# Mutating a minibinder against HU from Pilibacter termitis

Target, the DNA-binding protein HU: MIGKQELVEELANRTGLSKKEAKLAHETIFQLIQEQLAKGKRVKLVGFGAFFVKTRVAHIGIHPTTRERIQVPETNVPLFRPGTHLRKAINQRGVE

Starting minibinder, 64 residues: SALEEAINELKNAIDSLSKDESISEEQRFAVMMADALLKNVLPKVDSPERKEKFARFLIRLVRQ

The two are predicted to dock like this:
Amino acid sequence: MIGKQELVEELANRTGLSKKEAKLAHETIFQLIQEQLAKGKRVKLVGFGAFFVKTRVAHIGIHPTTRERIQVPETNVPLFRPGTHLRKAINQRGVE
Amino acid sequence: SALEEAINELKNAIDSLSKDESISEEQRFAVMMADALLKNVLPKVDSPERKEKFARFLIRLVRQ
């Protein structure tokens, strides 16, 4: 499993940026994605996929413990739709 | 200098493409990303050589 630190190191290696510069670039990109989703806008990334927000409408539900009818409020859920290139890449891995 | 030319070319590309209503949704986000990196990262790159290299990378990003 790899996280932010490993991604930043690889970004620095591939771009020639320092680790500090690569960290700032990483943070800038993800902050921009977050900001666009917060506005309800879609973020589509070439060769990767799309991030978007789905609104789940308010509805009446049943509380699993009390069995009472409850109002479930409208919620916003962030989602990711993988693109064709990404789906192809994960199905062309070598021998493992 | 080569650095000043790269930065000016980048700024011009971002400005022109930002006003272009015909570019794809993907290219529009790439332009927004390049603009954010130009404003928040490029000024903090200490080496003129790395700064020029990064500016050239951002030009390629927006032109795909």

The site on HU comprised a helical surface running from Glu21 to Gln36, a strand carrying Val43, Lys44 and Leu45, and loop residues including Leu17, Arg42 and Val46. The binder met it mainly through helix 2, with the following loop and helix 3 lying near the target's Glu21 and Leu17.

All structures and outcomes here are a model's predictions, plausible but untested. Each step mutated the template, the best design so far, and was compared with it.

## Step 1: Phe29Trp, Met32Gln, Lys44Glu

Together, Phe29Trp, Met32Gln and Lys44Glu underperformed in silico, and the variant had no reliable pose. In helix 2, Phe29 had rested against the target's Leu32, Ile33, Gln36, Val43 and Leu45, Met32 against target Gln36, and the binder's Lys44 against target Leu24. Added bulk or polarity may have suited these largely nonpolar surfaces poorly.

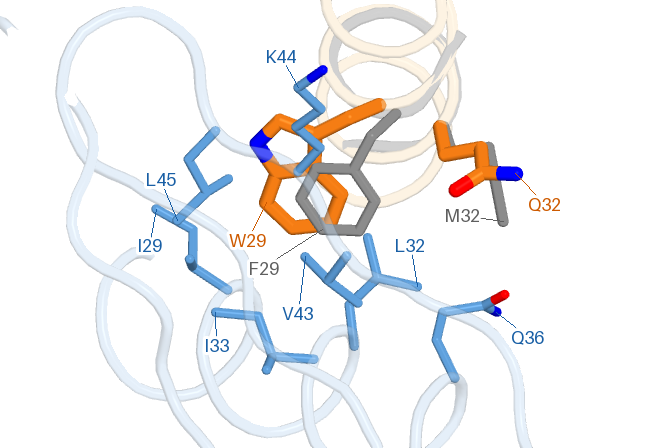
Phe29Trp and Met32Gln laid onto the earlier pose near target Leu32, Gln36 and Val43, with old side chains gray, new ones orange and target residues blue. The close-ups each come from a single predicted structure, whose polar contacts are dashed; a bond that most other predictions lack is treated as absent in the text.

## Step 2: Glu26Met, Ala36Trp, Val45Tyr, Phe54Tyr

Combining Glu26Met, Ala36Trp, Val45Tyr and Phe54Tyr gave a large predicted loss. The binder gave up Glu26's salt bridge to target Lys44 and enlarged the side chains facing target Thr28, Glu21 and Leu17. With no dependable pose, the cause could not be narrowed down.

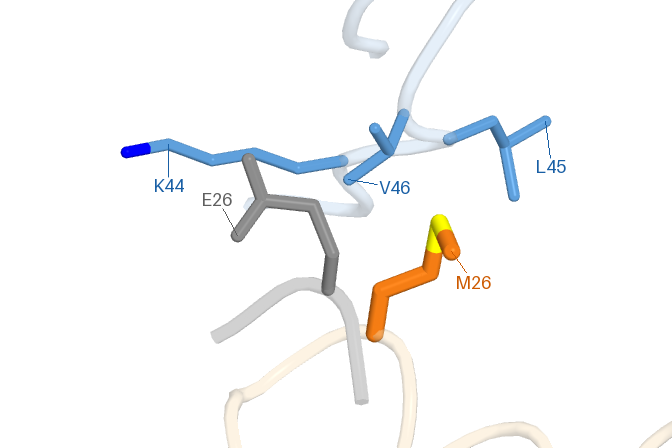
Glu26Met beside target Lys44, Leu45 and Val46.

## Step 3: Glu26Leu

Glu26Leu alone was predicted to weaken binding, and the binder's placement became uncertain. Glu26, in helix 2, had lain against the target's Lys44 and Val46. Leucine could offer a nonpolar surface there but could not pair with the lysine's charge.

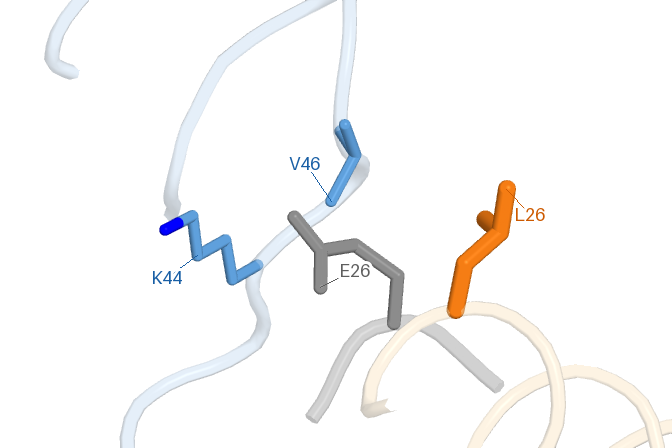
Glu26Leu beside target Lys44 and Val46.

## Step 4: Glu26Trp

Glu26Trp also underperformed in silico, with no trustworthy pose. Like leucine, tryptophan replaced the salt bridge to target Lys44 with hydrophobic bulk, for which there may have been little room.

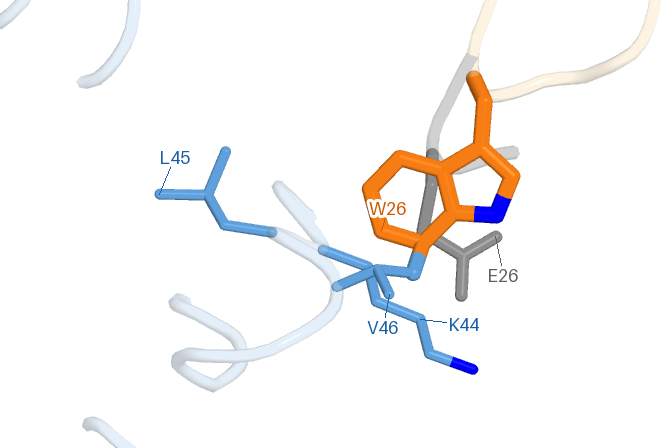
Glu26Trp beside target Lys44, Leu45 and Val46.

## Step 5: Ala36Asn, Lys44Trp, Val45His, Asp46His

Ala36Asn, Lys44Trp, Val45His and Asp46His were predicted to destabilize the complex severely. The binder's Lys44 had touched target Leu24, while in the loop Val45 had leaned on target Glu21 and Asp46 had made a backbone hydrogen bond to it. Consecutive rings may have crowded this region, though no clear pose emerged.

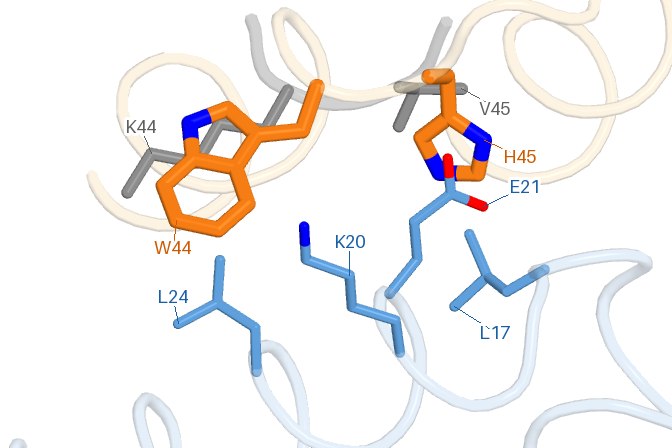
Lys44Trp and Val45His near target Leu17, Glu21 and Leu24.

## Step 6: Glu26Ala, Phe29Val

Glu26Ala with Phe29Val brought a predicted gain and became the template. Ala26 lost the salt bridge but still touched the target's Lys44 and Val46, and Val29 kept only the contact with target Val43. Meanwhile, the binder's Met33 reached target Ile33 and Leu45, both previously covered by Phe29, and Arg50 reached target Leu17.

Smaller side chains may have let helix 2 settle more snugly, although neither mutation was tried alone. The salt bridge was evidently dispensable in this setting.

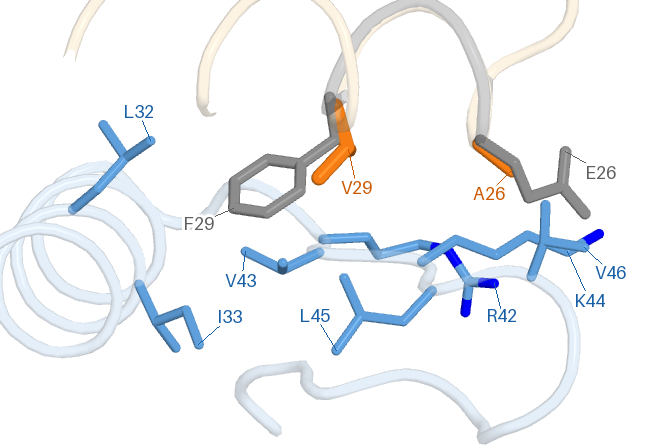
Phe29Val and Glu26Ala near target Val43, Lys44, Leu45 and Val46.

## Step 7: Glu25Leu, Ala26Phe, Arg50His, Phe54Asn

A large predicted loss followed Glu25Leu, Ala26Phe, Arg50His and Phe54Asn, with no credible pose. The set removed the salt bridges from Glu25 to target Arg42 and from Arg50 to target Glu21. It also made position 26 bulky and put a polar residue where Phe54 had covered target Leu17.

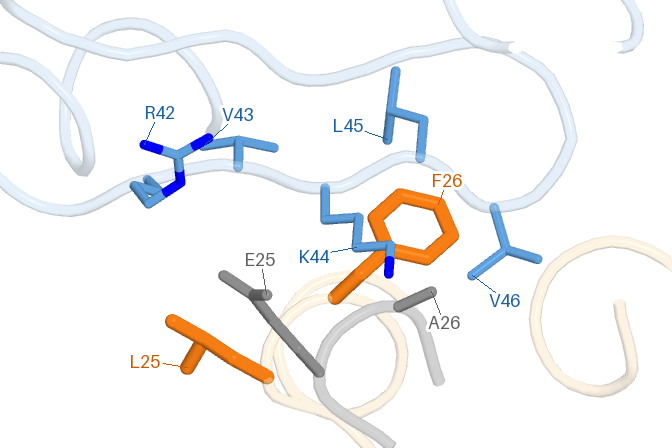
Ala26Phe and Glu25Leu near target Arg42, Lys44 and Val46.

## Step 8: Ala36Arg

Ala36Arg was predicted to strengthen binding and was carried forward. In helix 2, alanine had only grazed the target's Thr28 and Leu32. Arginine lay against both and formed a salt bridge with target Glu35. Its long stem and charged tip seemed well matched to a nonpolar patch with an acidic edge.

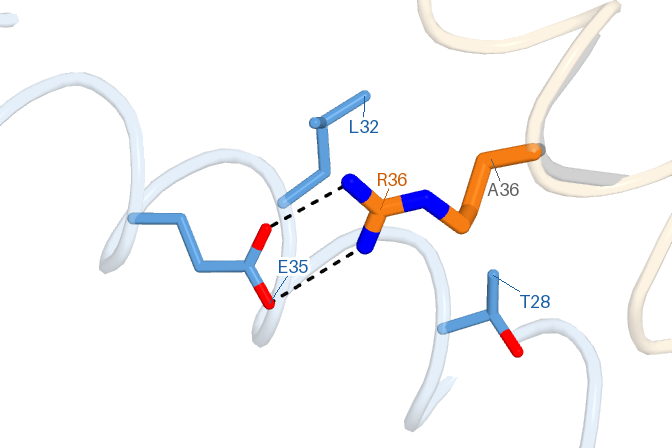
Ala36Arg with target Thr28, Leu32 and Glu35.

## Step 9: Arg36Ala, Phe54Tyr

Arg36Ala with Phe54Tyr underperformed badly in silico. Restoring alanine removed the salt bridge to target Glu35 and left only glancing contact with target Thr28 and Leu32. Tyr54, in helix 3, still touched target Leu17. The loss exceeded the previous step's gain, hinting that the added hydroxyl also cost something, though the contacts did not show why.

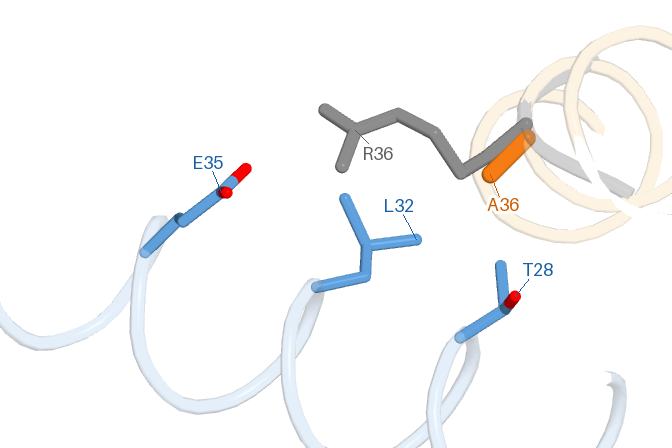
Arg36Ala with target Thr28, Leu32 and Glu35.

## Step 10: Glu25Trp, Arg36Tyr, Phe54Leu

Glu25Trp, Arg36Tyr and Phe54Leu were predicted to weaken binding greatly, and the pose was unresolved. Uncharged rings could not replace the salt bridges to the target's Arg42 and Glu35, and leucine offered target Leu17 a smaller partner. Their separate effects remained unknown.

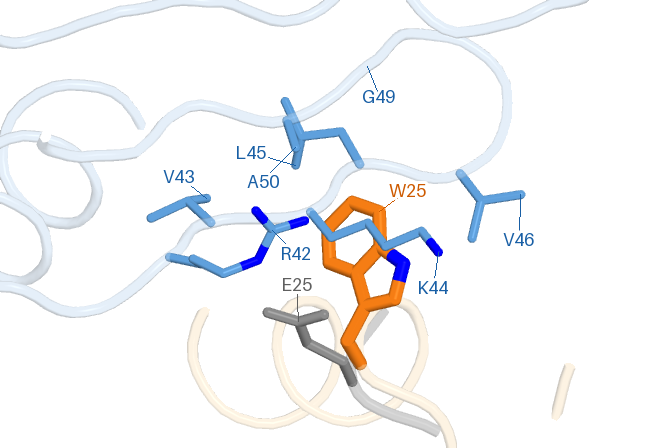
Glu25Trp laid onto the earlier pose near target Arg42 and Lys44.

## Step 11: Val29Asp, Leu37Asn, Val45Lys, Arg50Asp

With Val29Asp, Leu37Asn, Val45Lys and Arg50Asp, the predicted loss was large and no reliable pose remained. Val29 had touched target Val43, and Leu37 the target's Ala25, Thr28 and Ile29, mostly nonpolar surfaces where polar groups would probably be costly to bury. Near target Glu21, lysine replaced the packing of Val45, and Asp50 swapped a salt bridge for a like charge.

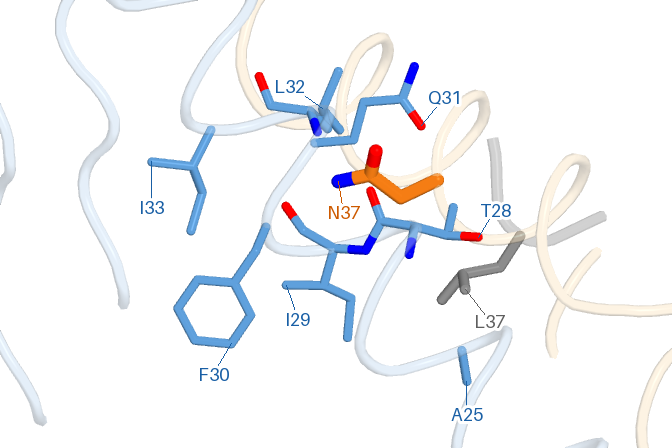
Leu37Asn laid onto the earlier pose near target Ala25, Thr28 and Ile29.

## Step 12: Met33Ile, Asp46Glu, Lys53Ser

Met33Ile, Asp46Glu and Lys53Ser outperformed the template in silico and were all kept. The binder's Ile33 retained contact with the target's Ile29 and Leu32 but not its Ile33 or Leu45. Glu46 preserved the backbone hydrogen bond to target Glu21 without holding a negative charge close to it, as Asp46 had, which may have eased repulsion. Ser53, like the lysine before it, only brushed target Thr15.

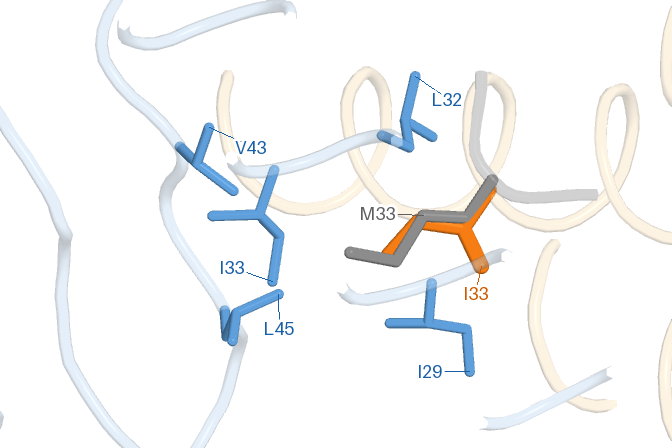
Met33Ile among target Ile29, Leu32, Ile33 and Leu45.

## Step 13: Ile33Met

Reverting with Ile33Met left predicted binding essentially unchanged, so the template kept isoleucine. Methionine regained the target's Ile33 and Leu45 to no evident benefit. The previous gain therefore probably came from Asp46Glu, Lys53Ser or both.

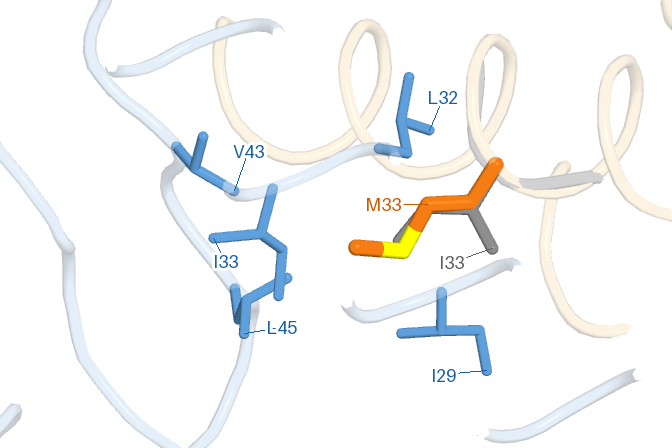
Ile33Met among target Ile29, Leu32, Ile33 and Leu45.

## Step 14: Met32His, Asn40Met

Met32His and Asn40Met were predicted to destabilize the complex sharply, leaving its arrangement uncertain. In helix 2, Met32 had lain against the target's Leu32 and Gln36, while Asn40 had scarcely reached target Leu24 and Thr28. A rigid, polar histidine may have substituted poorly for flexible methionine, but its effect was not isolated.

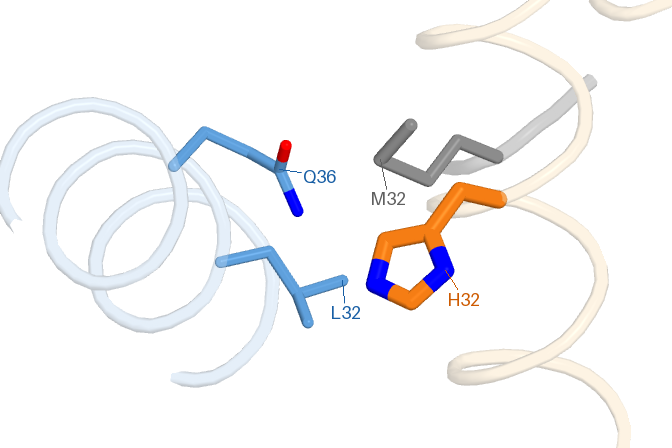
Met32His beside target Leu32 and Gln36.

## Step 15: Met32Ala

Met32Ala by itself produced a large predicted loss. Alanine lost target Gln36 and only skimmed target Leu32. Elsewhere, the binder's Val41 left target Thr28 and Phe57 met target Thr15, suggesting a shift in the fit. Methionine's long nonpolar reach appeared important here.

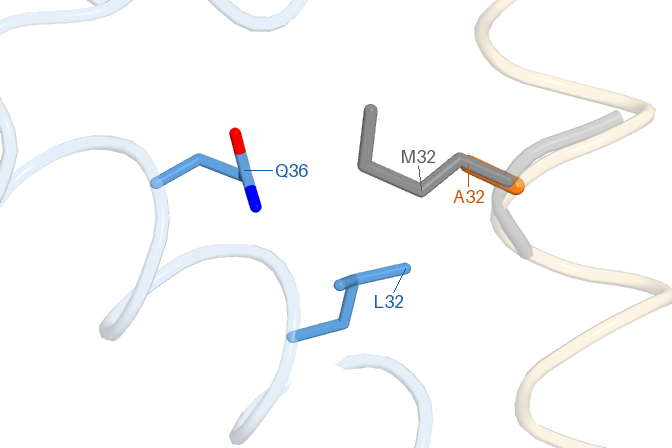
Met32Ala beside target Leu32 and Gln36.

## Step 16: Lys11Glu, Asn40Arg, Glu49Lys, Val62Ala

Lys11Glu, Asn40Arg, Glu49Lys and Val62Ala gave a predicted gain and entered the template. Arg40 rested on target Thr28, which asparagine had only grazed, while Val41 lost that contact. Position 11 in helix 1 and positions 49 and 62 in helix 3 made no lasting target contact before or after. The new packing may have helped, but so might changes within the binder itself.

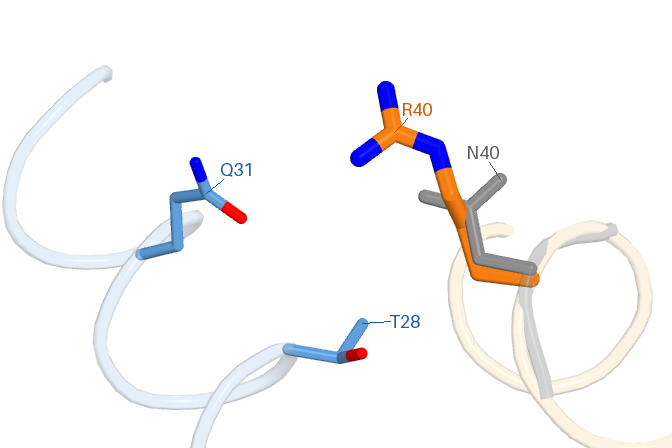
Asn40Arg near target Thr28 and Gln31.

## The final design

The best design came from step 16 and carried the mutations of steps 6, 8, 12 and 16. It far outperformed the starting binder in silico, with a confidently modelled interface.

Final sequence: SALEEAINELENAIDSLSKDESISEAQRVAVMIADRLLKRVLPKVESPKRKESFARFLIRLARQ

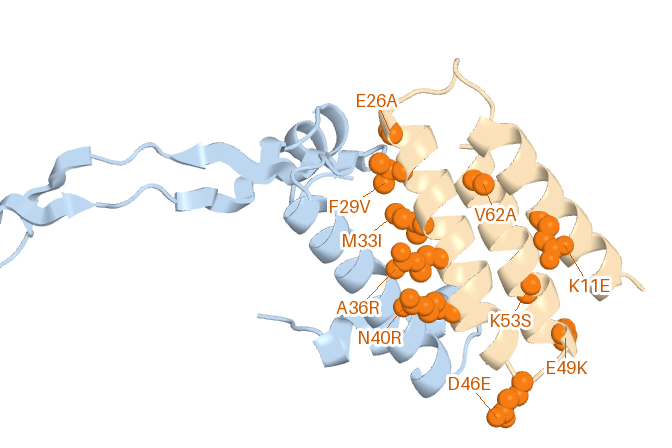
The final complex, with the target pale blue, the binder pale orange and side chains that differ from the start as orange spheres.

## What this target wants from a binder

The predictions favored a mostly nonpolar face on helix 2, edged with complementary charges. The clearest single-mutation evidence supported a long methionine at binder position 32, against target Leu32 and Gln36, and arginine at 36, reaching target Glu35. Position 33 accepted isoleucine or methionine. Small residues at 26 and 29 were favored as a pair beside the target's strand, and Leu37 and Val41 covered the helical surface around target Ala25.

At the edges, the best design kept Glu25 paired with target Arg42, Arg50 with target Glu21, and Phe54 against target Leu17. It also placed Arg40 on target Thr28 and Glu46's backbone against target Glu21. These positions were only changed in combination, so their individual worth was less certain.

The predictions argued against large hydrophobic residues at binder position 26 and against trimming Met32 to alanine. More tentatively, they disfavored polar groups in the nonpolar face, a run of rings at 44 to 46, and acidic side chains held close to target Glu21.